Side-chain replacements in an antibody Fv modelled against a DUF433 protein

The starting design is an antibody Fv that sits across a mostly helical face of its target, a bacterial DUF433 domain-containing protein. Its heavy chain (HC) supplies most of the interface, with the light chain (LC) at the edges. All complexes described here are computer models, and the binding outcomes are predictions drawn from them, not measurements.

Target: MPAVQTGYEHISLDDRKVPIIAGTTMKVVELVQEKIAYGWSAEELHFQHPSLTLGQIYSALAYYADHHDEFDGKIEKVMESVDAMRRSAGPSPLLQRLKAKGLL

Starting design: VH: QVQLVESGAEVKKPGSSVKVSCKASGGSIWIGLFSWVRQAPGQGPEWMGGIVLMRGVIKYAPKFQGRVTITADDFAGTVYMELSSLRSEDTAMYYCAKKKLFTIHYYFDVWGKGTTVTVSS VL: QSVLTQPPSVSAAPGQKVTISCSGSSSNIGLNGVSWYQQLPGTAPKLLIYDNNKRASGIPDRFSGSKSGTSATLGITGLQTGDEADYYCGTKDNSHTFSMVFGGGTKLTVL

The predicted pose of the binder on its target:
């Protein structure tokens, strides 16, 4: 499917209108989630994603900053669904054994 | 929708440690930035540190680095804060507070009722 | 001393209007959205305003917020005796990850 251009160099929309870094499968929201959740700088993001350029990373961050209201609500609902499914599966028996042994 | 309840009030001696718990109900502790914020009498709130359990990330305010430890038990839905080497200036109300993870806006939308830690000399 | 500066107190009669200021720096209020919290006597803080001027759910429109440069303002109109509380501003400080900085608080008295 041809990518839809945005007003941001390095950022395109996929066939479901999801912003991605052009020429990759990296969704803008995935990169931003890492930055926010880990408290990483753009340079730390670059270190963690060496196949991306700083230009791609800064473009993704700028795109998100300008469009975040649309993303934030949808992302939150998806992650709440993931969390609910994770919780309904219950605690992993292996994880519980590792915690009991002090290995986690 | 998540509600936060801290453990009961504590009276401690200088030099000891305190561990406060924060039980989340009506939701989980996996998504969100859960923080500990204290408020000494007559003063404004002061951020101590926070945890993002989904990513296993813990950060502390520089003032408390080395004295504070934040942990969590996802199964129990509980976040903990332990403050060591207590001094009288640590006498305060201690709150747990939550920020939504997936927004660039930085604010705590859910606060616990708080718990008092009194350090008497 | 608090990172953000607020007047220690303000007062006004029921039905009147007050504003509460919050002064910061380029590394906090200058770069980040401001939130405001109401703390009624003996209770935990409650979010009123986020992102400078957006009201939290269930907050009446007589509460408003604004930001200019490194300063923010909370406005309260139609004052009620139930509005007597401490009010705190807060914002992210870009000098440290996850960190939040707050004002010292403003005590509102409704005379």
């Amino acid at each position: 499917m041809p990518a839809v251009q945005t007003g941001y160099e390095h950022i395109s929309l996929d066939d479901r209108k999801v912003p991605i870094i052009a020429g990759t499968t990296m969704k803008v929201v995935e990169l931003v989630q890492e930055k926010i959740a880990y408290g990483w700088s753009a340079e730390e993001l670059h270190f963690q994603h060496p196949s991306l350029t700083l230009g791609q990373i800064y473009s993704a961050l700028a795109y998100y900053a300008d469009h975040h209201d649309e993303f934030d609500g949808k992302i939150e609902k998806v992650m709440e669904s993931v969390d609910a499914m994770r919780r309904s599966a219950g605690p992993s028996p292996l994880l519980q054994r590792l915690k009991a042994k002090g290995l986690l | 929708q998540v509600q936060l309840v801290e453990s009961g009030a504590e009276v401690k001696k200088p030099g000891s440690s305190v561990k406060v718990s924060c039980k989340a109900s009506g939701g989980s502790i996996w998504i969100g930035l859960f923080s500990w914020v204290r408020q000494a009498p007559g003063q404004g709130p002061e951020w101590m540190g926070g945890i993002v359990l989904m990513r296993g990330v813990i950060k502390y305010a520089p003032k408390f680095q080395g004295r504070v430890t934040i942990t969590a038990d996802d199964f129990a839905g509980t976040v903990y804060m332990e403050l060591s080497s207590l001094r009288s200036e640590d006498t305060a109300m201690y709150y747990c507070a939550k920020k939504k993870l997936f927004t660039i806006h930085y604010y705590f939308d859910v606060w616990g009722k708080g718990t008092t830690v009194t350090v008497s000399s | 001393q608090s990172v953000l500066t607020q007047p220690p107190s303000v007062s006004a009669a029921p039905g009147q209007k007050v504003t509460i200021s919050c002064s910061g720096s380029s590394s906090n209020i200058g770069l980040n959205g401001v939130s405001w919290y109401q703390q009624l006597p003996g209770t935990a803080p409650k979010l009123l305003i986020y992102d400078n001027n957006k009201r939290a759910s269930g907050i009446p429109d007589r509460f408003s917020g604004s930001k200019s440069g490194t300063s923010a303002t909370l406005g309260i109109t139609g004052l009620q005796t139930g509005d007597e509380a401490d009010y705190y501003c807060g914002t992210k400080d870009n000098s440290h990850t996850f960190s939040m900085v707050f004002g010292g608080g403003t005590k509102l008295t409704v005379l």

Numbering runs sequentially along each chain, without an antibody scheme. Binder residues are marked HC or LC, and unmarked residues are the target's.

CDR-H1 lies along the helix bearing Met79 and Asp83, while CDR-H2 and CDR-L3 gather around Ala37, Tyr38 and Gly39. CDR-H3 reaches a surface that includes Gln33, Tyr64, His68 and Ile75. Salt bridges join HC Asp74 to Arg86, HC Lys100 to Glu76 and LC Lys54 to Asp69. Each design below is built on the running best, initially this starting design, and compared with it.

Predicted binding with HC Arg55Lys/HC Val57Trp/LC Phe98Tyr worsens. All three original residues rest against Tyr38, and HC Arg55 and LC Phe98 also meet Ala37. The new design has no reliable placement on the target. Tryptophan is far bulkier than valine and may crowd this shared patch, although the replacements cannot be judged separately.

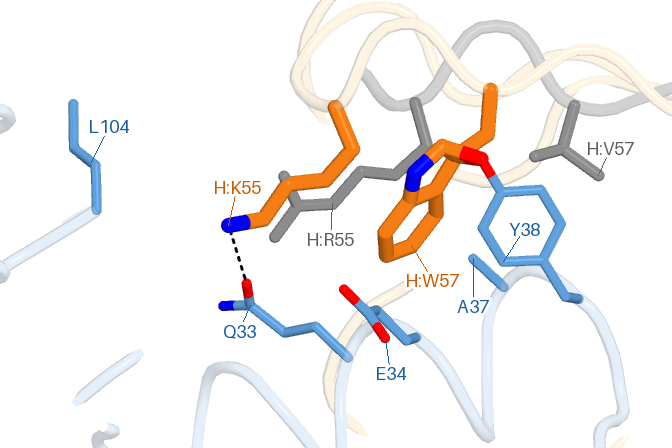
HC Arg55Lys/HC Val57Trp near Ala37 and Tyr38, with old side chains in gray, new ones in orange and target residues in blue. Only one of the repeated predictions is pictured each time, with dashes for its possible hydrogen bonds; the text follows the consensus of the predictions, so the two can differ.

Once HC Gly27Ser/HC Phe102Leu is introduced, the modelled interaction with the target weakens. HC Gly27 only grazes Arg87, whereas the ring of HC Phe102 lies against Gln33, Ile75 and Met79. The binder's position becomes uncertain. Leucine may fill this largely nonpolar site less well, and losing glycine could also restrict the shape of CDR-H1.

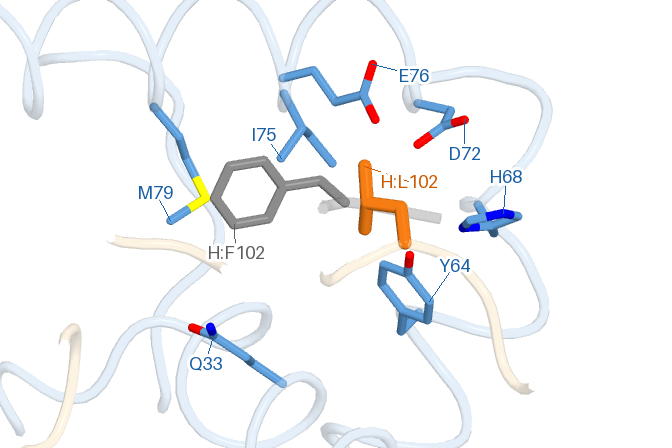
HC Phe102Leu beside Gln33, Ile75 and Met79.

Here HC Arg55Tyr/LC Thr97Ser keeps predicted binding about steady. The tyrosine covers Ala37 and Tyr38 as the arginine does, suggesting that a positive charge is not essential there. LC Ser97 trades the threonine's packing on Gly39 for a hydrogen bond to its backbone. HC Met54 gains contact with Met79 while HC His105 leaves His68. These exchanges appear to balance, and neither replacement is kept.

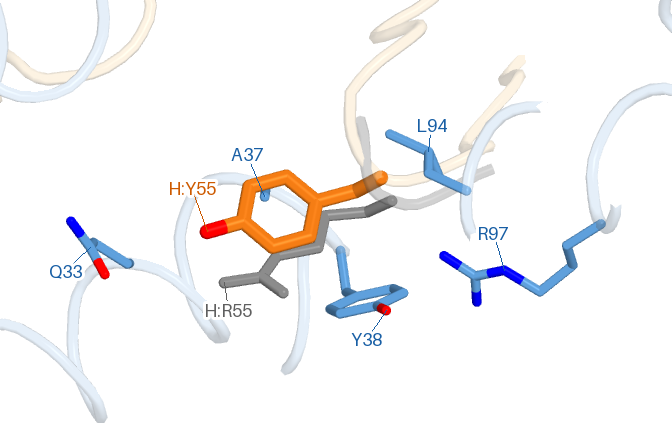
HC Arg55Tyr beside Ala37 and Tyr38.

Within the binder, the HC Ser28Asp/LC Lys54His/LC Thr97Val change sharply decreases computed affinity. Originally HC Ser28 hydrogen-bonds to Asp83, LC Lys54 pairs with Asp69 and LC Thr97 touches Gly39. No dependable arrangement emerges afterwards. Aspartate would set one negative charge beside another, and a mostly neutral histidine is a poor salt-bridge partner, so there is more than one plausible cause.

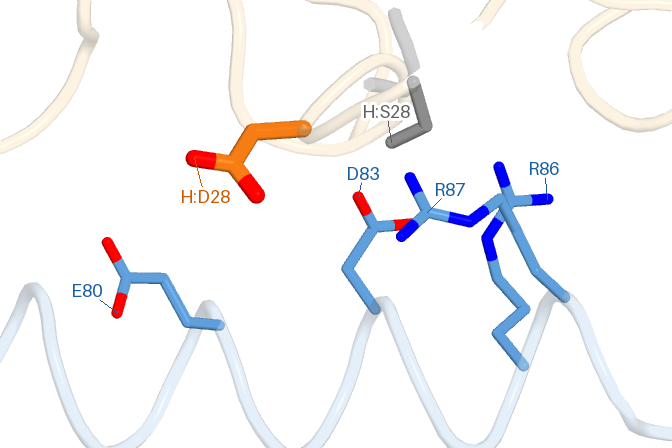
HC Ser28Asp among Glu80, Asp83, Arg86 and Arg87.

The predicted outcome of HC Ser28Asn/HC Thr103Lys is a large loss of binding. The original hydroxyls hydrogen-bond to Asp83 and Asp72, respectively, and the altered binder cannot be placed with confidence. Although lysine complements the nearby acids in charge, both new side chains are longer and may not fit where a compact one does.

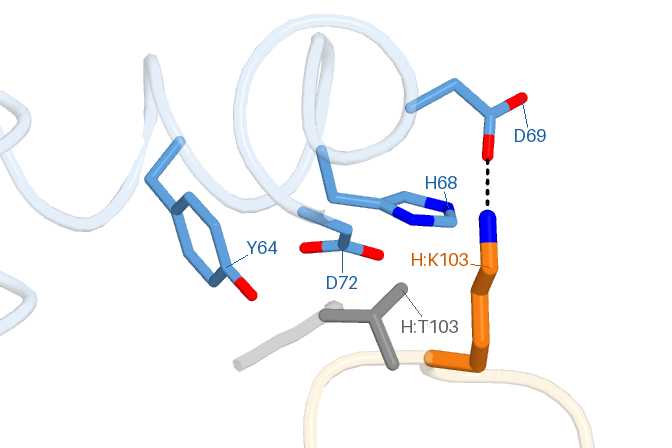
HC Thr103Lys near His68, Asp69 and Asp72.

Modelled binding with HC Arg55Ile/HC Phe102Lys/HC Ile104Gln worsens. The replaced residues cover three patches: Ala37 and Tyr38, the site around Ile75 and Met79, and Tyr64 and His68. The resulting complex is poorly defined. Putting charged and polar groups in place of two hydrophobic CDR-H3 side chains probably makes their burial costly, though the isoleucine may contribute too.

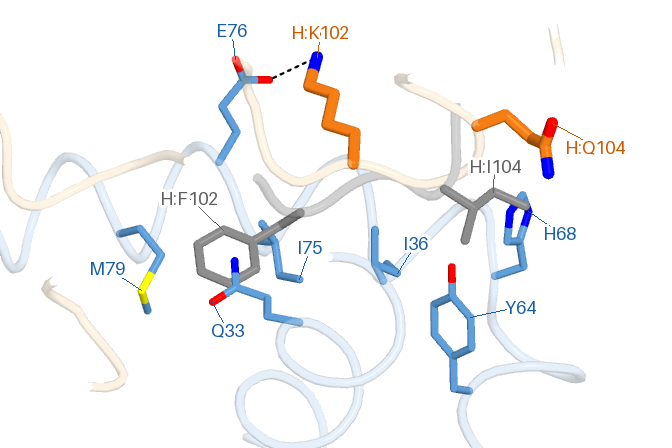
HC Phe102Lys/HC Ile104Gln with Tyr64, His68, Ile75 and Met79.

Once HC Trp30Phe/HC Leu101Met is introduced, the interaction is predicted to weaken. HC Trp30 spans Met79, Val82, Asp83 and Arg86, and HC Leu101 touches Ala37. The new contacts are unresolved. Both replacements remain hydrophobic, which points to shape: a single ring may cover too little of the helix, or flexible methionine may sit less snugly than leucine.

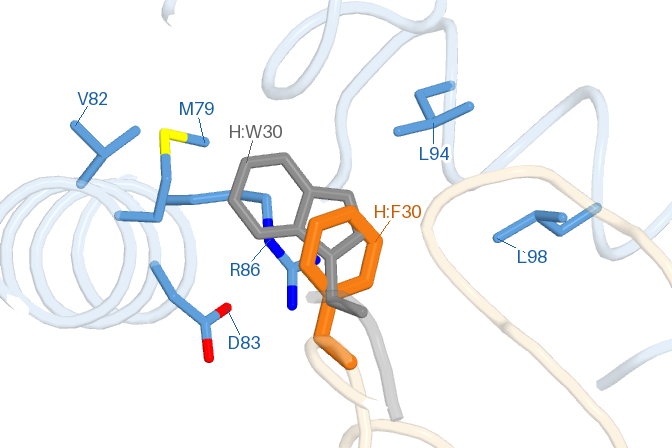
HC Trp30Phe against Met79, Val82, Asp83 and Arg86.

Here HC Ile31Met/HC Arg55Asp lowers predicted binding. HC Ile31 originally lies on Met79 and Asp83, and HC Arg55 on Ala37 and Tyr38. The model settles on no clear binding mode. Short, charged aspartate seems ill suited to covering a methyl group and an aromatic ring, but its effect is not separable from the methionine's.

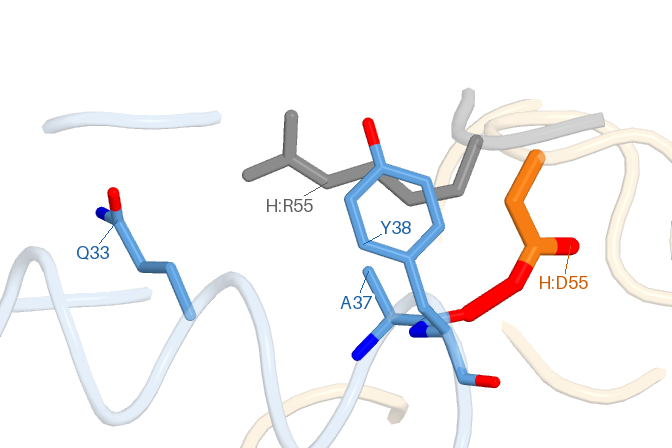
HC Arg55Asp near Gln33, Ala37 and Tyr38.

The HC Ile31Leu/HC Ile104Phe change increases the binder's computed affinity. HC Leu31 keeps Met79 and Asp83 and extends to Glu80. HC Phe104 retains Tyr64 and His68, adds Ala65 and forms a backbone hydrogen bond to Asp72. A broad ring plausibly suits this aromatic patch, though the gain belongs to the pair. CDR-H2 also adjusts: HC Met54 meets Ala37, HC Val57 leaves Tyr38, and HC Arg55 gives up Ala37 for Gly39 and a hydrogen bond to the Ile36 backbone. Both replacements enter the running best.

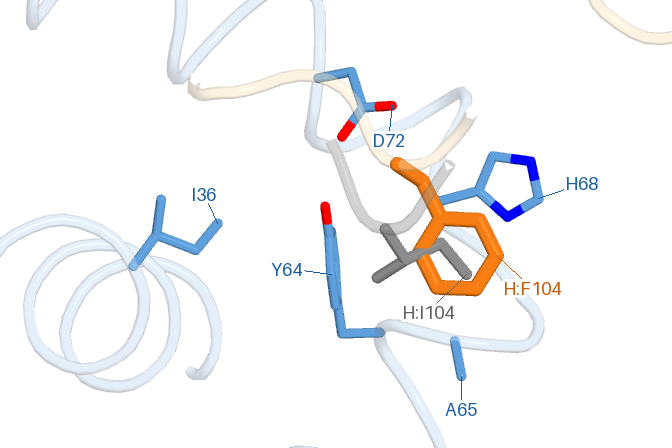
HC Ile104Phe with Tyr64, Ala65, His68 and Asp72.

The expected outcome of HC Trp30Phe/HC Phe102Tyr/HC Phe104Ala is a steep loss of binding. In the running best, these aromatics cover the helix around Val82, the site around Ile36 and Ile75, and the Tyr64 patch, respectively. Afterwards the docking is uncertain. Two side chains shrink and the third brings a hydroxyl into mostly nonpolar surroundings, probably undermining several anchors together.

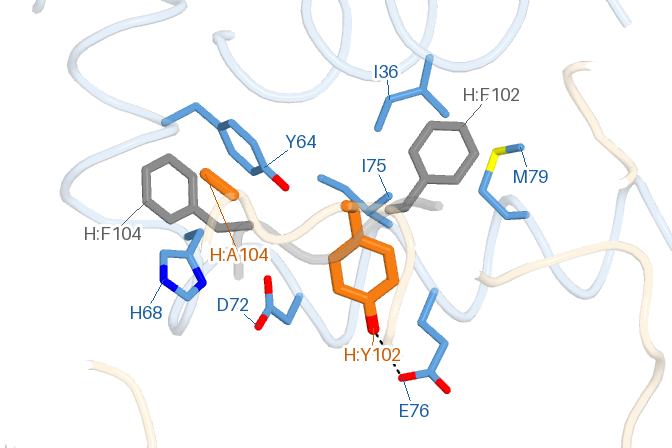
HC Phe102Tyr/HC Phe104Ala near Ile36, Tyr64, His68 and Ile75.

Predicted binding with HC Gly32Ser/HC Arg55Lys/HC Ile58Thr improves. HC Lys55 gives up the arginine's contacts with Ile36 and Gly39, lying instead on Ala37 and Tyr38 and hydrogen-bonding to the latter. HC positions 32 and 58 make no persistent target contact before or after, so any effect of theirs is presumably indirect. HC Val52 gains Ala37 as HC Met54 loses it, HC Val57 regains Tyr38, and framework HC Phe75 reaches Arg86. The LC Lys54 salt bridge to Asp69 disappears, as does an unfavorable approach of LC Asp51 to the same acid. All three replacements are carried forward. The same lysine appears in the first design, so that loss may stem from its companions or the different background.

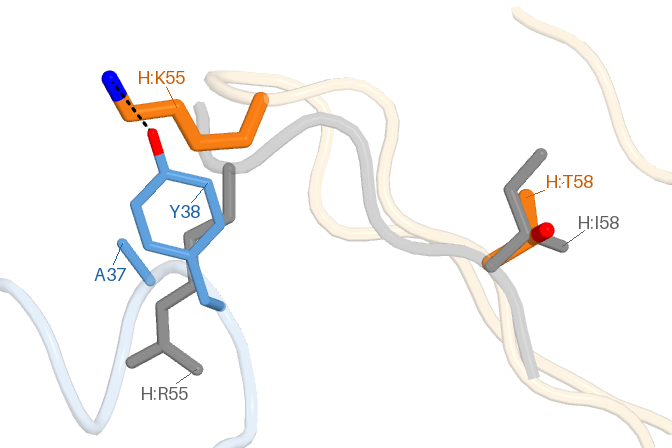
HC Arg55Lys/HC Ile58Thr with Ala37 and Tyr38, the old binder laid onto the new pose.

Once HC Lys59Arg/HC Thr103Ser is introduced, the modelled interaction strengthens. HC Lys59 has no lasting target contact, but arginine hydrogen-bonds to the backbone of Tyr38 and Gly39. Its branched guanidinium group suits neighboring carbonyls and is the likelier source of the gain. HC Ser103 only brushes Tyr64 and Asp72, like the threonine at this stage, and a backbone hydrogen bond from HC Phe104 to Tyr64 is lost. The pair joins the running best.

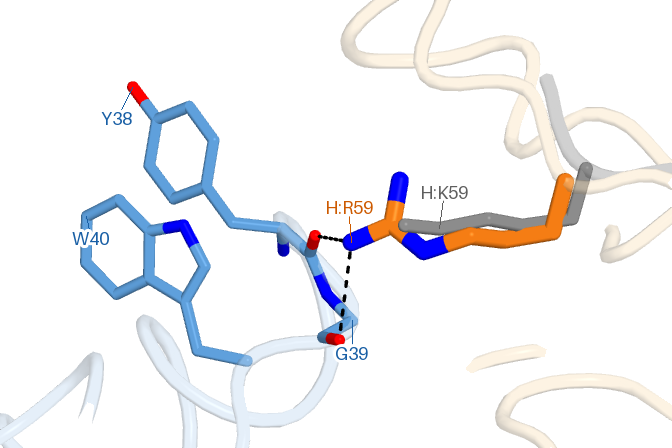
HC Lys59Arg beside Tyr38, Gly39 and Trp40.

Here HC Phe102Asn/HC Phe104Tyr greatly lowers predicted binding. HC Phe102 had been nestled among Gln33, Ile36, Ile75 and Met79, and HC Phe104 against Tyr64, Ala65 and His68. No convincing complex results. Small, polar asparagine likely leaves the first site underfilled, and the tyrosine hydroxyl may lack room in the second.

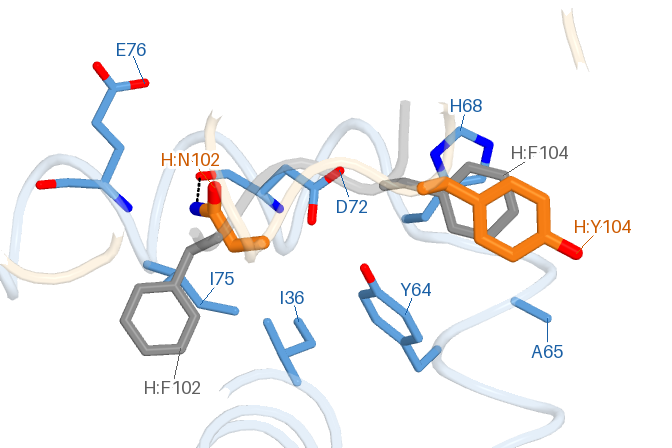
HC Phe102Asn/HC Phe104Tyr near Ile36, Tyr64, His68 and Ile75.

The HC Trp30Gly/HC Arg59Phe change markedly decreases the binder's expected affinity, and its orientation is left unclear. Glycine has no side chain to lay along Met79, Val82, Asp83 and Arg86. Phenylalanine cannot donate the arginine's hydrogen bonds to the Tyr38 and Gly39 backbone. Either loss could account for the result.

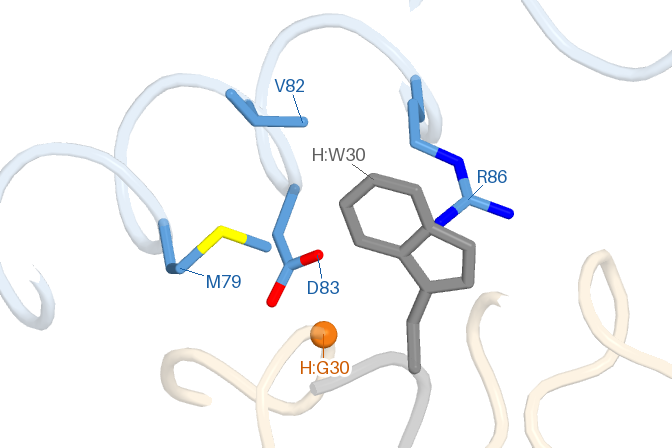
HC Trp30Gly with Met79, Val82, Asp83 and Arg86.

The computed outcome of HC Val57Ile/HC Phe104Gly is a large loss of binding. HC Ile57 still rests on Tyr38, and HC Gly104 keeps the backbone hydrogen bond to Asp72, but the packing against Tyr64, Ala65 and His68 vanishes. HC His105 gains a hydrogen bond to Asp69, and HC Val52 loses Ala37. The missing ring is the most likely cause, suggesting that these hydrogen bonds cannot substitute for its buried surface.

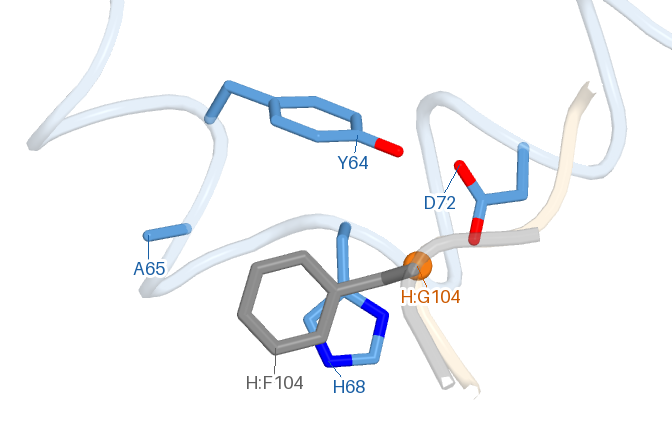
HC Phe104Gly beside Tyr64, Ala65, His68 and Asp72.

The best design overall carries HC Ile31Leu/Gly32Ser/Arg55Lys/Ile58Thr/Lys59Arg/Thr103Ser/Ile104Phe, with the LC unchanged. It is predicted to bind far better than the starting design, through a confidently modelled interface.

Final design: VH: QVQLVESGAEVKKPGSSVKVSCKASGGSIWLSLFSWVRQAPGQGPEWMGGIVLMKGVTRYAPKFQGRVTITADDFAGTVYMELSSLRSEDTAMYYCAKKKLFSFHYYFDVWGKGTTVTVSS VL: QSVLTQPPSVSAAPGQKVTISCSGSSSNIGLNGVSWYQQLPGTAPKLLIYDNNKRASGIPDRFSGSKSGTSATLGITGLQTGDEADYYCGTKDNSHTFSMVFGGGTKLTVL

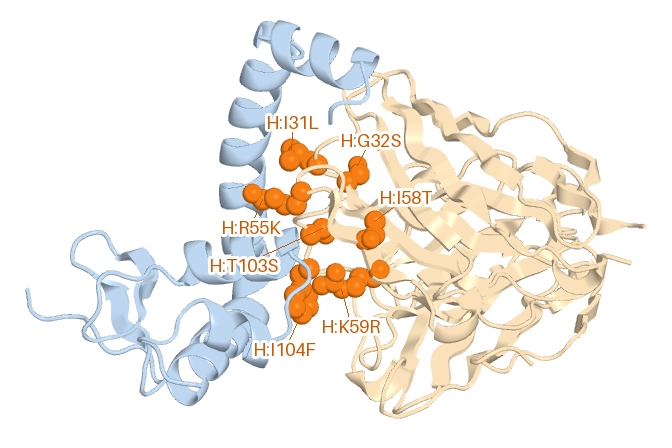
The whole final complex, with the target in pale blue, the binder in pale orange and side chains that differ from the start as orange spheres.

For this target, the predictions favor three aromatic anchors: HC Trp30 along the helix from Met79 to Arg86, HC Phe102 among Gln33, Ile36, Ile75 and Met79, and HC Phe104 against Tyr64, Ala65 and His68. HC Leu31 adds nonpolar cover at Met79. Around Tyr38, they favor a side chain at HC position 55 that can both pack and hydrogen-bond, such as lysine, and arginine at HC position 59 to engage the backbone. Small hydroxyl residues suit HC positions 28 and 103, and the salt bridges from HC Asp74 to Arg86 and HC Lys100 to Glu76 persist, though neither is tested.

The predictions argue against shrinking the aromatic anchors or making them more polar, even with tyrosine, against longer side chains at HC positions 28 and 103, and against aspartate beside Asp83 or Tyr38. Because every design combines replacements, these preferences are inferences, best supported at HC positions 30, 102 and 104, where several designs agree.